Researcher: A loop glutamine of the target sits among several side chains of our nanobody. The target is a protein from Andreprevotia, annotated as polyketide cyclase / dehydrase and lipid transport, possibly just one domain of it.

Target sequence: MYRYQIETQVSATPAQLFAAKLNIADWPRWDQGLEATGIDVPVQEGAAFWLRPQGGPTVRMLIETLIAPHCFSDVAVLMGARLRTRSEFIANAQGTLVRETLECWGPLAWLWNRLLVRKLAAGAADEIRTFAGYVVAQS

Starting nanobody: QVQLQESGGGLVQPGGSLRLSCAASGDVFSIGAVGWYRQSPGKQRELVATIKRSGSTYHVYSVKGRFTISRENAKNAWYLQMNSLKPEDTGVYYCHARLLFFDRSWGQGTQVTVSS

Folding the sequences together gives this model.
Amino acid sequence: MYRYQIETQVSATPAQLFAAKLNIADWPRWDQGLEATGIDVPVQEGAAFWLRPQGGPTVRMLIETLIAPHCFSDVAVLMGARLRTRSEFIANAQGTLVRETLECWGPLAWLWNRLLVRKLAAGAADEIRTFAGYVVAQS
Amino acid sequence: QVQLQESGGGLVQPGGSLRLSCAASGDVFSIGAVGWYRQSPGKQRELVATIKRSGSTYHVYSVKGRFTISRENAKNAWYLQMNSLKPEDTGVYYCHARLLFFDRSWGQGTQVTVSS
Repeated sequence: MYRYQIETQVSATPAQLFAAKLNIADWPRWDQGLEATGIDVPVQEGAAFWLRPQGGPTVRMLIETLIAPHCFSDVAVLMGARLRTRSEFIANAQGTLVRETLECWGPLAWLWNRLLVRKLAAGAADEIRTFAGYVVAQS
Repeated sequence: QVQLQESGGGLVQPGGSLRLSCAASGDVFSIGAVGWYRQSPGKQRELVATIKRSGSTYHVYSVKGRFTISRENAKNAWYLQMNSLKPEDTGVYYCHARLLFFDRSWGQGTQVTVSS
């Protein structure tokens, strides 16, 4: 298993961040690494959705955990691996500490870590700040 | 294997304009989204604007209406037109590209200073 944890302080509230995560079809508006996202069923634990990264194939996604307003967790279905992304929103005096945990496991996890997971972790702080800035501007 | 070179930074008075340029070389077919980030002294780096391969653009709220990202495909170049500059726009501006296989490339940065 490969595991990364990134924490970033933002000014948006947990409720604002969580509500934006639930809006699956809008993810490309703040995630500049995505071309498109979609869900054909109600947003709930166990629901399948999909995303298409810039220059990549469509990826099947599963919603794992929803604890409003504090936790959104999803699992990407990769060839020979799974990638969990858990976003936790911890309220404090300055707004929210965003804790993002990436966990990759499976027979090909070593390959996906080299190709994808550690690159996602390395950029996570910038992506979290962009997300939070978008969320604040929408309020 | 993608190199990004910024140009066009400088010193300008409040209300002035600058155009930043970013030229790409190397494996330019691998380039997807290109954007500009900036970092002011004592602050964290922030996204300013992005243009996707599709041509779709995004500008952060603080620059919307004042800054415009664009690209010139024939030259593998991207531009940030910055109008109505304010002292808070001061910082180092970095060209940033998202590449195939989730790679990223950063330029060296160009200084923009807005001061009376």

How do they meet?

Modeller: Every structure and outcome here is a computed prediction, with no measurement behind it. That glutamine is the target's Gln32, approached by the binder's CDR2 and CDR3. CDR3 also reaches target Leu116, Lys119 and Glu127, while the framework lies against helical residues from Asp126 to Ala137. Numbering is sequential along each chain, without an antibody scheme.

Researcher: What does Phe101→Gly do in the binder's CDR3?

Modeller: It is strongly disfavored by the calculation. The backbone hydrogen bond to target Lys119 survives, so lost contacts do not explain the result. Glycine may leave the loop too flexible.

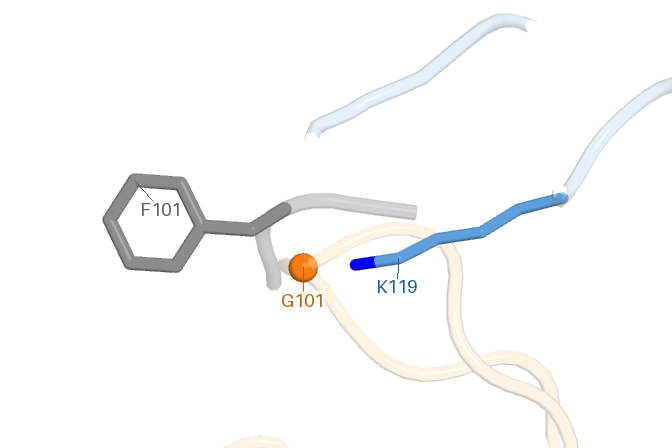
Phe101→Gly beside target Lys119, with the old side chain in gray, the new in orange and target residues in blue. In every panel, a dashed line is a polar contact in that particular model; the discussion ignores those that don't recur across predictions.

Researcher: And Arg98→Phe, in the same loop?

Modeller: This replacement is predicted to destabilize the complex. The ring packs against target Gln32 and Gly33 as arginine does, but cannot form the salt bridge to Glu127. Binder Lys52 and Tyr58 also lose their packing on Gln32, and new contacts from Leu47 and Thr50 apparently do not compensate.

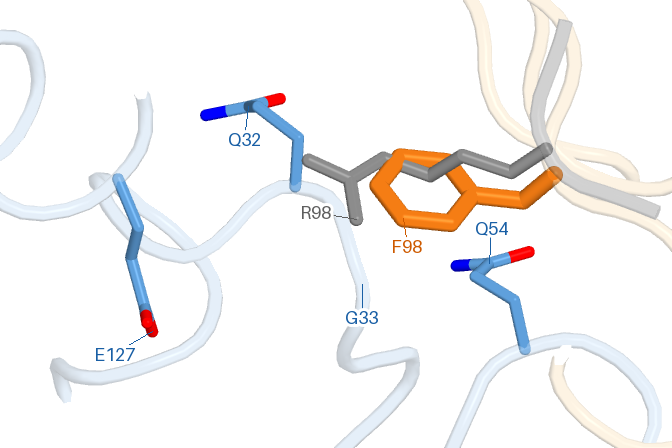
Arg98→Phe with target Gln32, Gly33, Gln54 and Glu127.

Researcher: How does Phe102→Ser fare, also in CDR3?

Modeller: The calculation disfavors it. Phenylalanine rests on target Pro53 and Leu116, a nonpolar surface suited to a ring. Serine contacts Leu120 instead, and neighboring binder Phe101 loses its backbone hydrogen bond to Lys119.

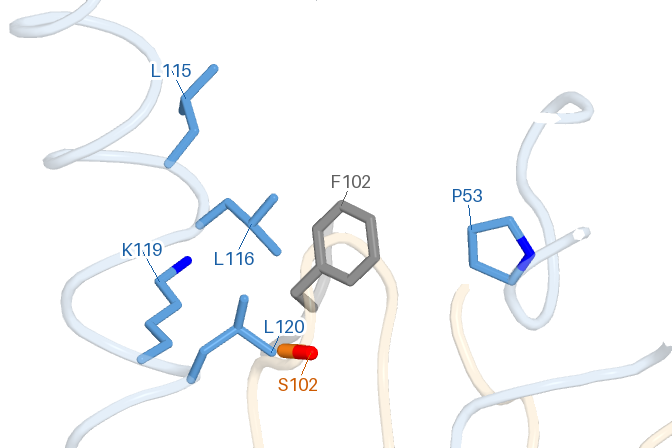
Phe102→Ser with target Pro53, Leu116, Lys119 and Leu120.

Researcher: What about Tyr58→Asn in CDR2?

Modeller: That variant is disfavored too. Tyrosine packs against target Gln32 and Tyr134, whereas the shorter asparagine merely grazes Arg29 and Gln32. It probably lacks the reach and broad face of the ring.

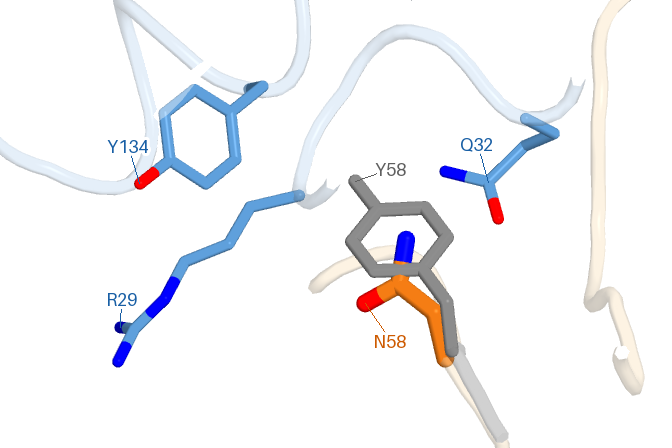
Tyr58→Asn with target Arg29, Gln32 and Tyr134.

Researcher: Back in CDR3, what happens with Phe102→Gly?

Modeller: A large destabilization is predicted. The packing on target Pro53 and Leu116 gives way to faint contact with Leu116 and Lys119, and the hydrogen bond from binder Phe101 disappears again. Binder Arg53 gains a backbone hydrogen bond to target Gln54, seemingly too little to offset the missing ring.

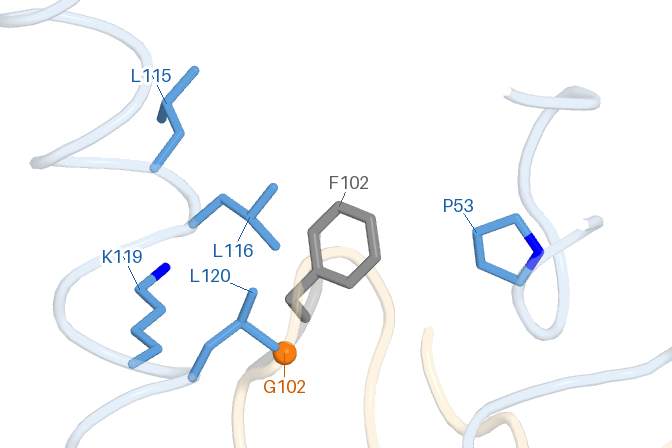
Phe102→Gly with target Pro53, Leu116 and Lys119.

Researcher: And Tyr58→Ala?

Modeller: The calculation disfavors it heavily. Alanine makes no stable contact with the target, leaving Gln32 and Tyr134 without this packing partner. Together with asparagine, it suggests that the less this side chain reaches the target, the greater the cost.

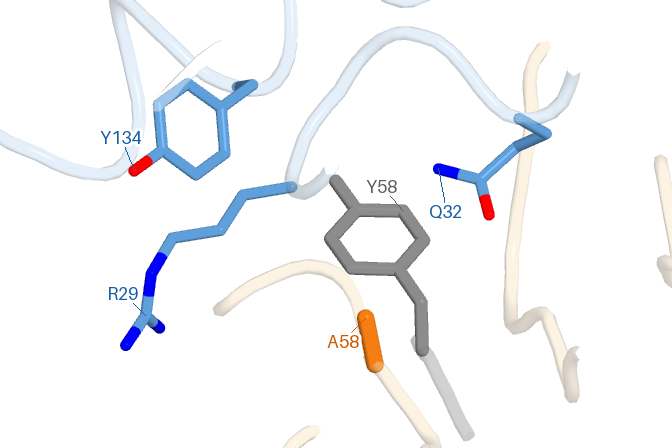
Tyr58→Ala with target Arg29, Gln32 and Tyr134.

Researcher: What is the prediction for Phe102→Leu?

Modeller: It is predicted to destabilize the complex greatly. Leucine still packs on target Leu116 but loses Pro53. All the replacements here lose that proline, against which aromatic rings often stack well, so hydrophobicity alone seems insufficient. The contacts do not explain why leucine fares worse than serine.

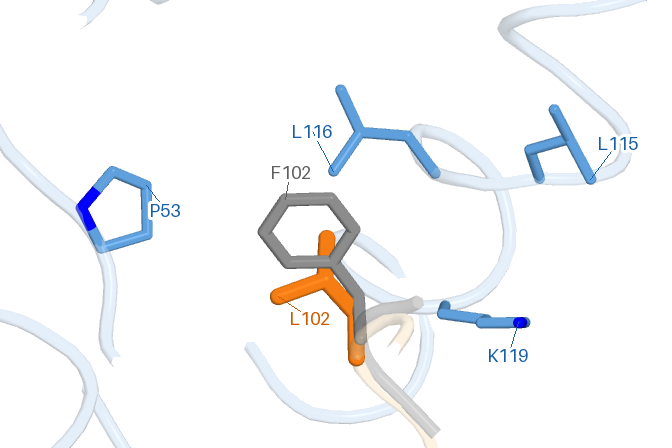
Phe102→Leu with target Pro53, Leu115, Leu116 and Lys119.

Researcher: Next door, what about Phe101→Trp?

Modeller: The calculation is essentially indifferent, so phenylalanine stays. Tryptophan keeps the backbone hydrogen bond to target Lys119 and adds packing on Leu115, with no clear benefit. Given the glycine result, a bulky residue may help shape the loop, with either ring serving.

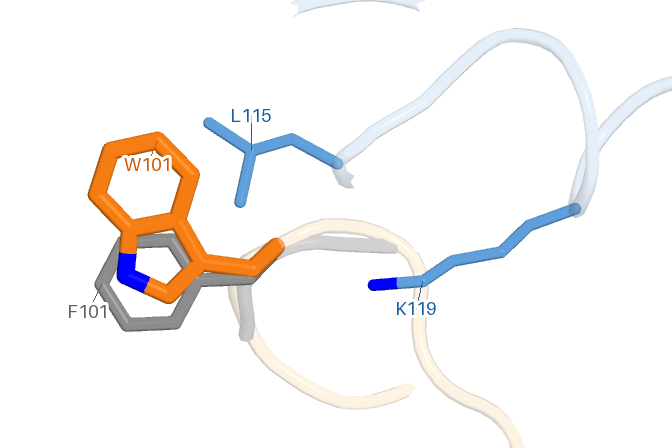
Phe101→Trp with target Leu115 and Lys119.

Researcher: In CDR1, how does Ala33→Tyr do?

Modeller: It is strongly disfavored. Alanine only brushes target Gln32 and Gln54. Tyrosine packs on Gln32 and Gly33, but binder Arg98 loses its packing on those same residues. The ring appears to compete for space that CDR3 already fills.

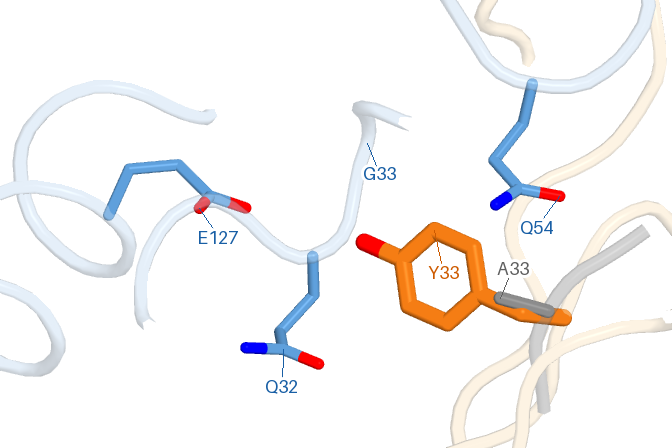
Ala33→Tyr with target Gln32, Gly33, Gln54 and Glu127.

Researcher: And Gly32→Leu, also in the binder's CDR1?

Modeller: This one is predicted to stabilize the complex, and it becomes the best design so far. Glycine hardly reaches target Gln54, while leucine packs against both Gln54 and Gly55. Covering that loop surface plausibly outweighs what binder Lys52 gives up, namely its hydrogen bond to the Pro28 backbone and its packing on target Gln32.

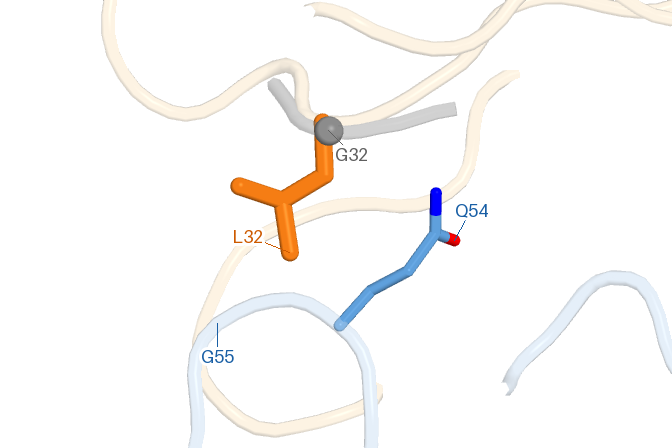
Gly32→Leu with target Gln54 and Gly55.

Researcher: From that design, what does Leu32→Phe do?

Modeller: The calculation disfavors it, so leucine stays. The ring keeps contact with target Gly55 but loses Gln54. A rigid, flat side chain may fit this spot less well than a branched aliphatic one.

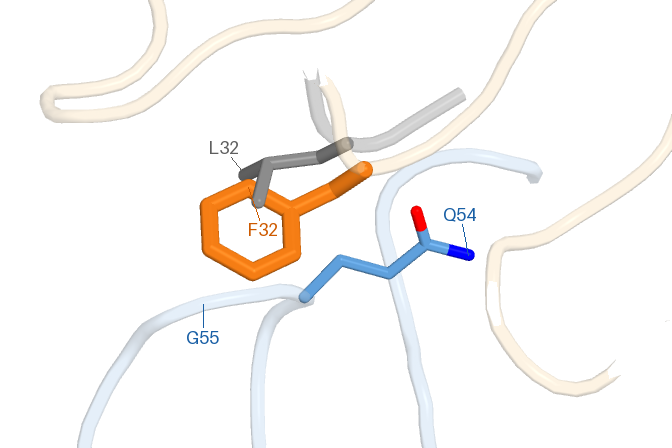
Leu32→Phe with target Gln54 and Gly55.

Researcher: What about Arg104→Tyr in CDR3?

Modeller: The complex is predicted to be much less stable. Arginine forms a salt bridge with target Glu127, while the neutral tyrosine makes only glancing contact with Lys119 and Ala122. This acidic stretch of helix seems to call for a positive partner.

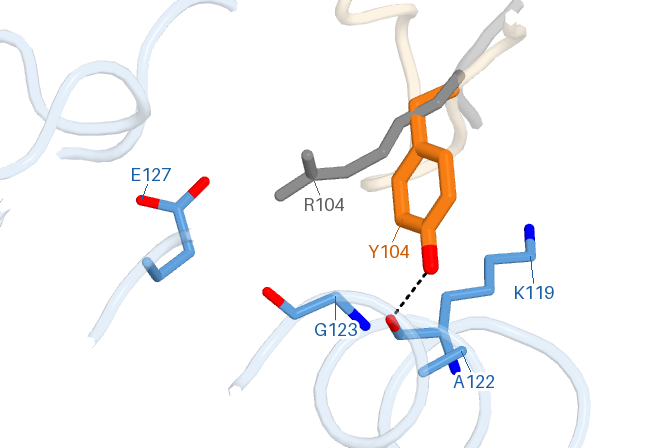
Arg104→Tyr with target Lys119, Ala122, Gly123 and Glu127.

Researcher: And Phe29→Ser in CDR1?

Modeller: It is favored by the calculation and joins Leu32 in the best design so far. Neither side chain makes a lasting contact with the target, so the contacts offer no explanation. An effect on the conformation of CDR1 is possible, but that is conjecture.

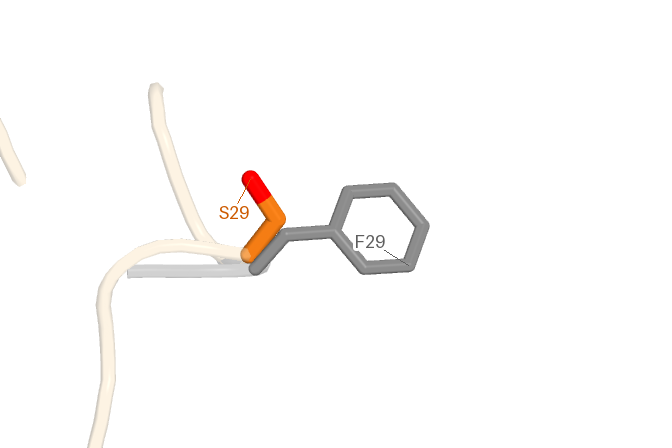
Phe29→Ser, with no target residue close enough to be drawn.

Researcher: With Ser29 in place, how does Leu32→Phe fare?

Modeller: It is predicted to destabilize the complex, this time by a wide margin. The ring now packs on both target Gln54 and Gly55, just as leucine does. Losing Gln54 therefore cannot be the general reason that phenylalanine suffers here. Its shape may be at fault, though the contacts do not show how.

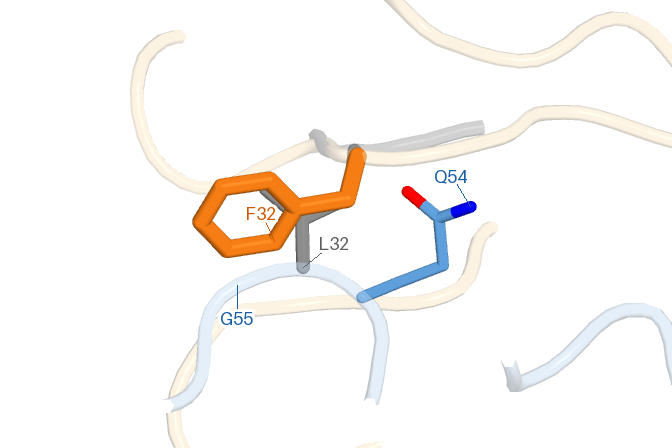
Leu32→Phe in the Ser29 design, with target Gln54 and Gly55.

Researcher: What does Leu100→Arg do in CDR3?

Modeller: Predicted stability is about unchanged, and the replacement is not kept. Leucine just skims target Gly55, and arginine finds no steady partner for its charge. Binder Leu32 also loses its packing on Gly55, at no evident cost.

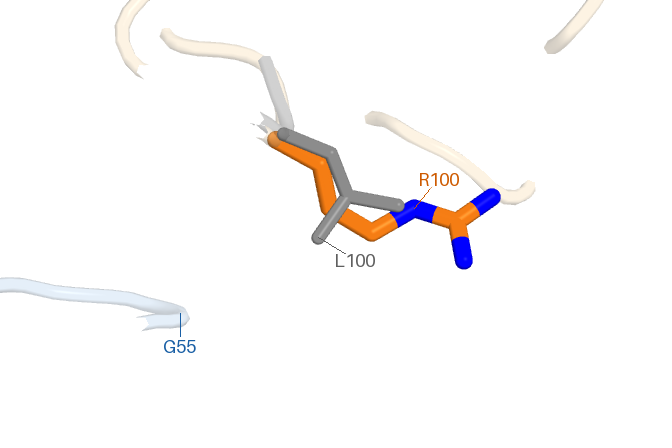
Leu100→Arg near target Gly55.

Researcher: And Leu100→Ile?

Modeller: It is neither favored nor disfavored, so leucine remains. Isoleucine makes no persistent target contact, and binder Arg98 loses its packing on target Gly33. With charged and nonpolar residues faring alike, position 100 looks peripheral.

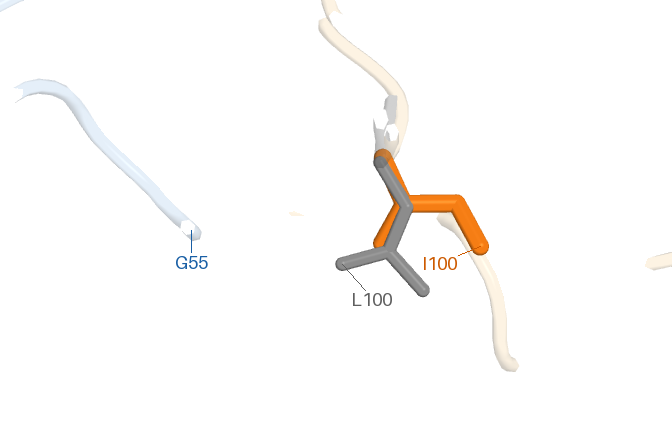
Leu100→Ile near target Gly55.

Researcher: What about Arg98→Phe, now alongside Ser29 and Leu32?

Modeller: Here the calculation favors it, making this the best design so far. The ring retains the packing on target Gln32 and Gly33, while giving up arginine's salt bridge to Glu127 and hydrogen bond to the Gln32 backbone.

The whole binder also shifts. Its Leu32 trades packing on target Gly55 for a backbone hydrogen bond to Gln54, and its Ala33 settles against target Gln32. In the framework, Tyr37 moves from target Asp126 to Thr130, and Gln44 leaves Arg129. The same replacement is disfavored in the starting design, so the CDR1 changes probably make this new arrangement accessible, although no variant separates their roles.

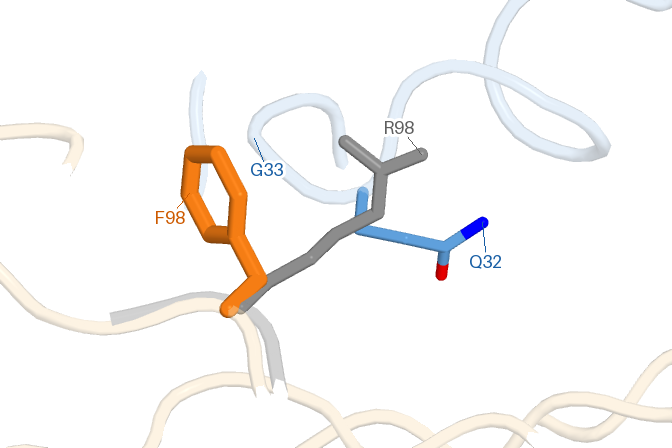
Arg98→Phe with target Gln32 and Gly33, the old binder laid onto the new pose.

Researcher: On that design, what does Leu32→Thr do?

Modeller: It is strongly disfavored. Threonine packs on target Gln54, but the backbone hydrogen bond is gone and the binder shifts again. Binder Ala33 loses target Gln32 and Tyr37 loses Thr130, while Gln44 and Arg45 return to their starting contacts with Arg129 and Asp126. The shorter, more polar side chain may be unable to support the favored pose.

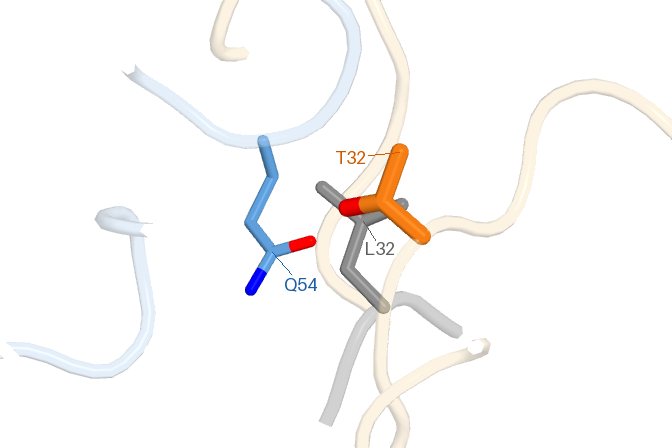
Leu32→Thr with target Gln54.

Researcher: Which design is best overall?

Modeller: The one carrying Phe29→Ser + Gly32→Leu + Arg98→Phe. The calculation favors it greatly over the start, and its interface is predicted with confidence.

Final nanobody: QVQLQESGGGLVQPGGSLRLSCAASGDVSSILAVGWYRQSPGKQRELVATIKRSGSTYHVYSVKGRFTISRENAKNAWYLQMNSLKPEDTGVYYCHAFLLFFDRSWGQGTQVTVSS

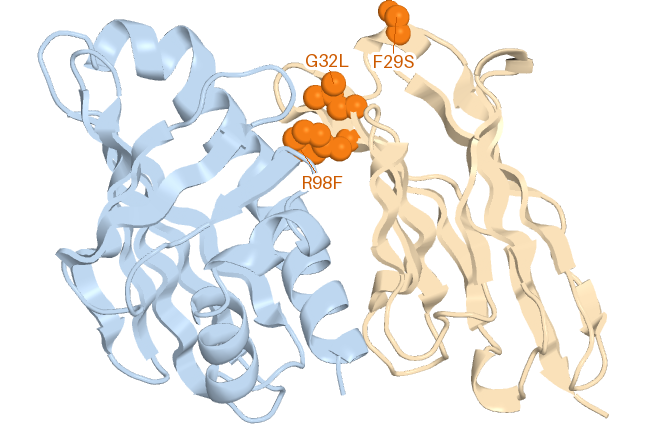
The final complex, with the target in pale blue, the binder in pale orange and the side chains that differ from the start as orange spheres.

Researcher: So what does this target want from a binder?

Modeller: The predictions favor close packing around the target's Gln32, Gly33 and Gln54. On the binder, that means leucine at 32, a small residue at 33, and phenylalanine at 98 once Ser29 and Leu32 are present. Serine is preferred to phenylalanine at 29, for reasons that remain unclear.

Along the helices, they favor aromatic rings and a positive charge. In the final model, binder Tyr58 packs on target Arg29 and Tyr134 and hydrogen bonds to Gln138. Binder Phe102 covers Leu116, Lys119 and Leu120, with position 101 accepting phenylalanine or tryptophan. Binder Arg104 lies against Asp126 and Glu127, its salt bridge now made with Asp126.

Hydrogen bonds complete the modelled interface, from binder Lys52 to the Pro28 and Leu34 backbones, Ser54 and Ser56 to Glu35, and His96 and Trp106 to Asp126, though no variant tests those binder residues. Position 100 tolerates the replacements tried. The predictions argue against removing the rings at 58, 101 or 102, losing the charge at 104, crowding 33 with tyrosine, or replacing Leu32 with phenylalanine or threonine.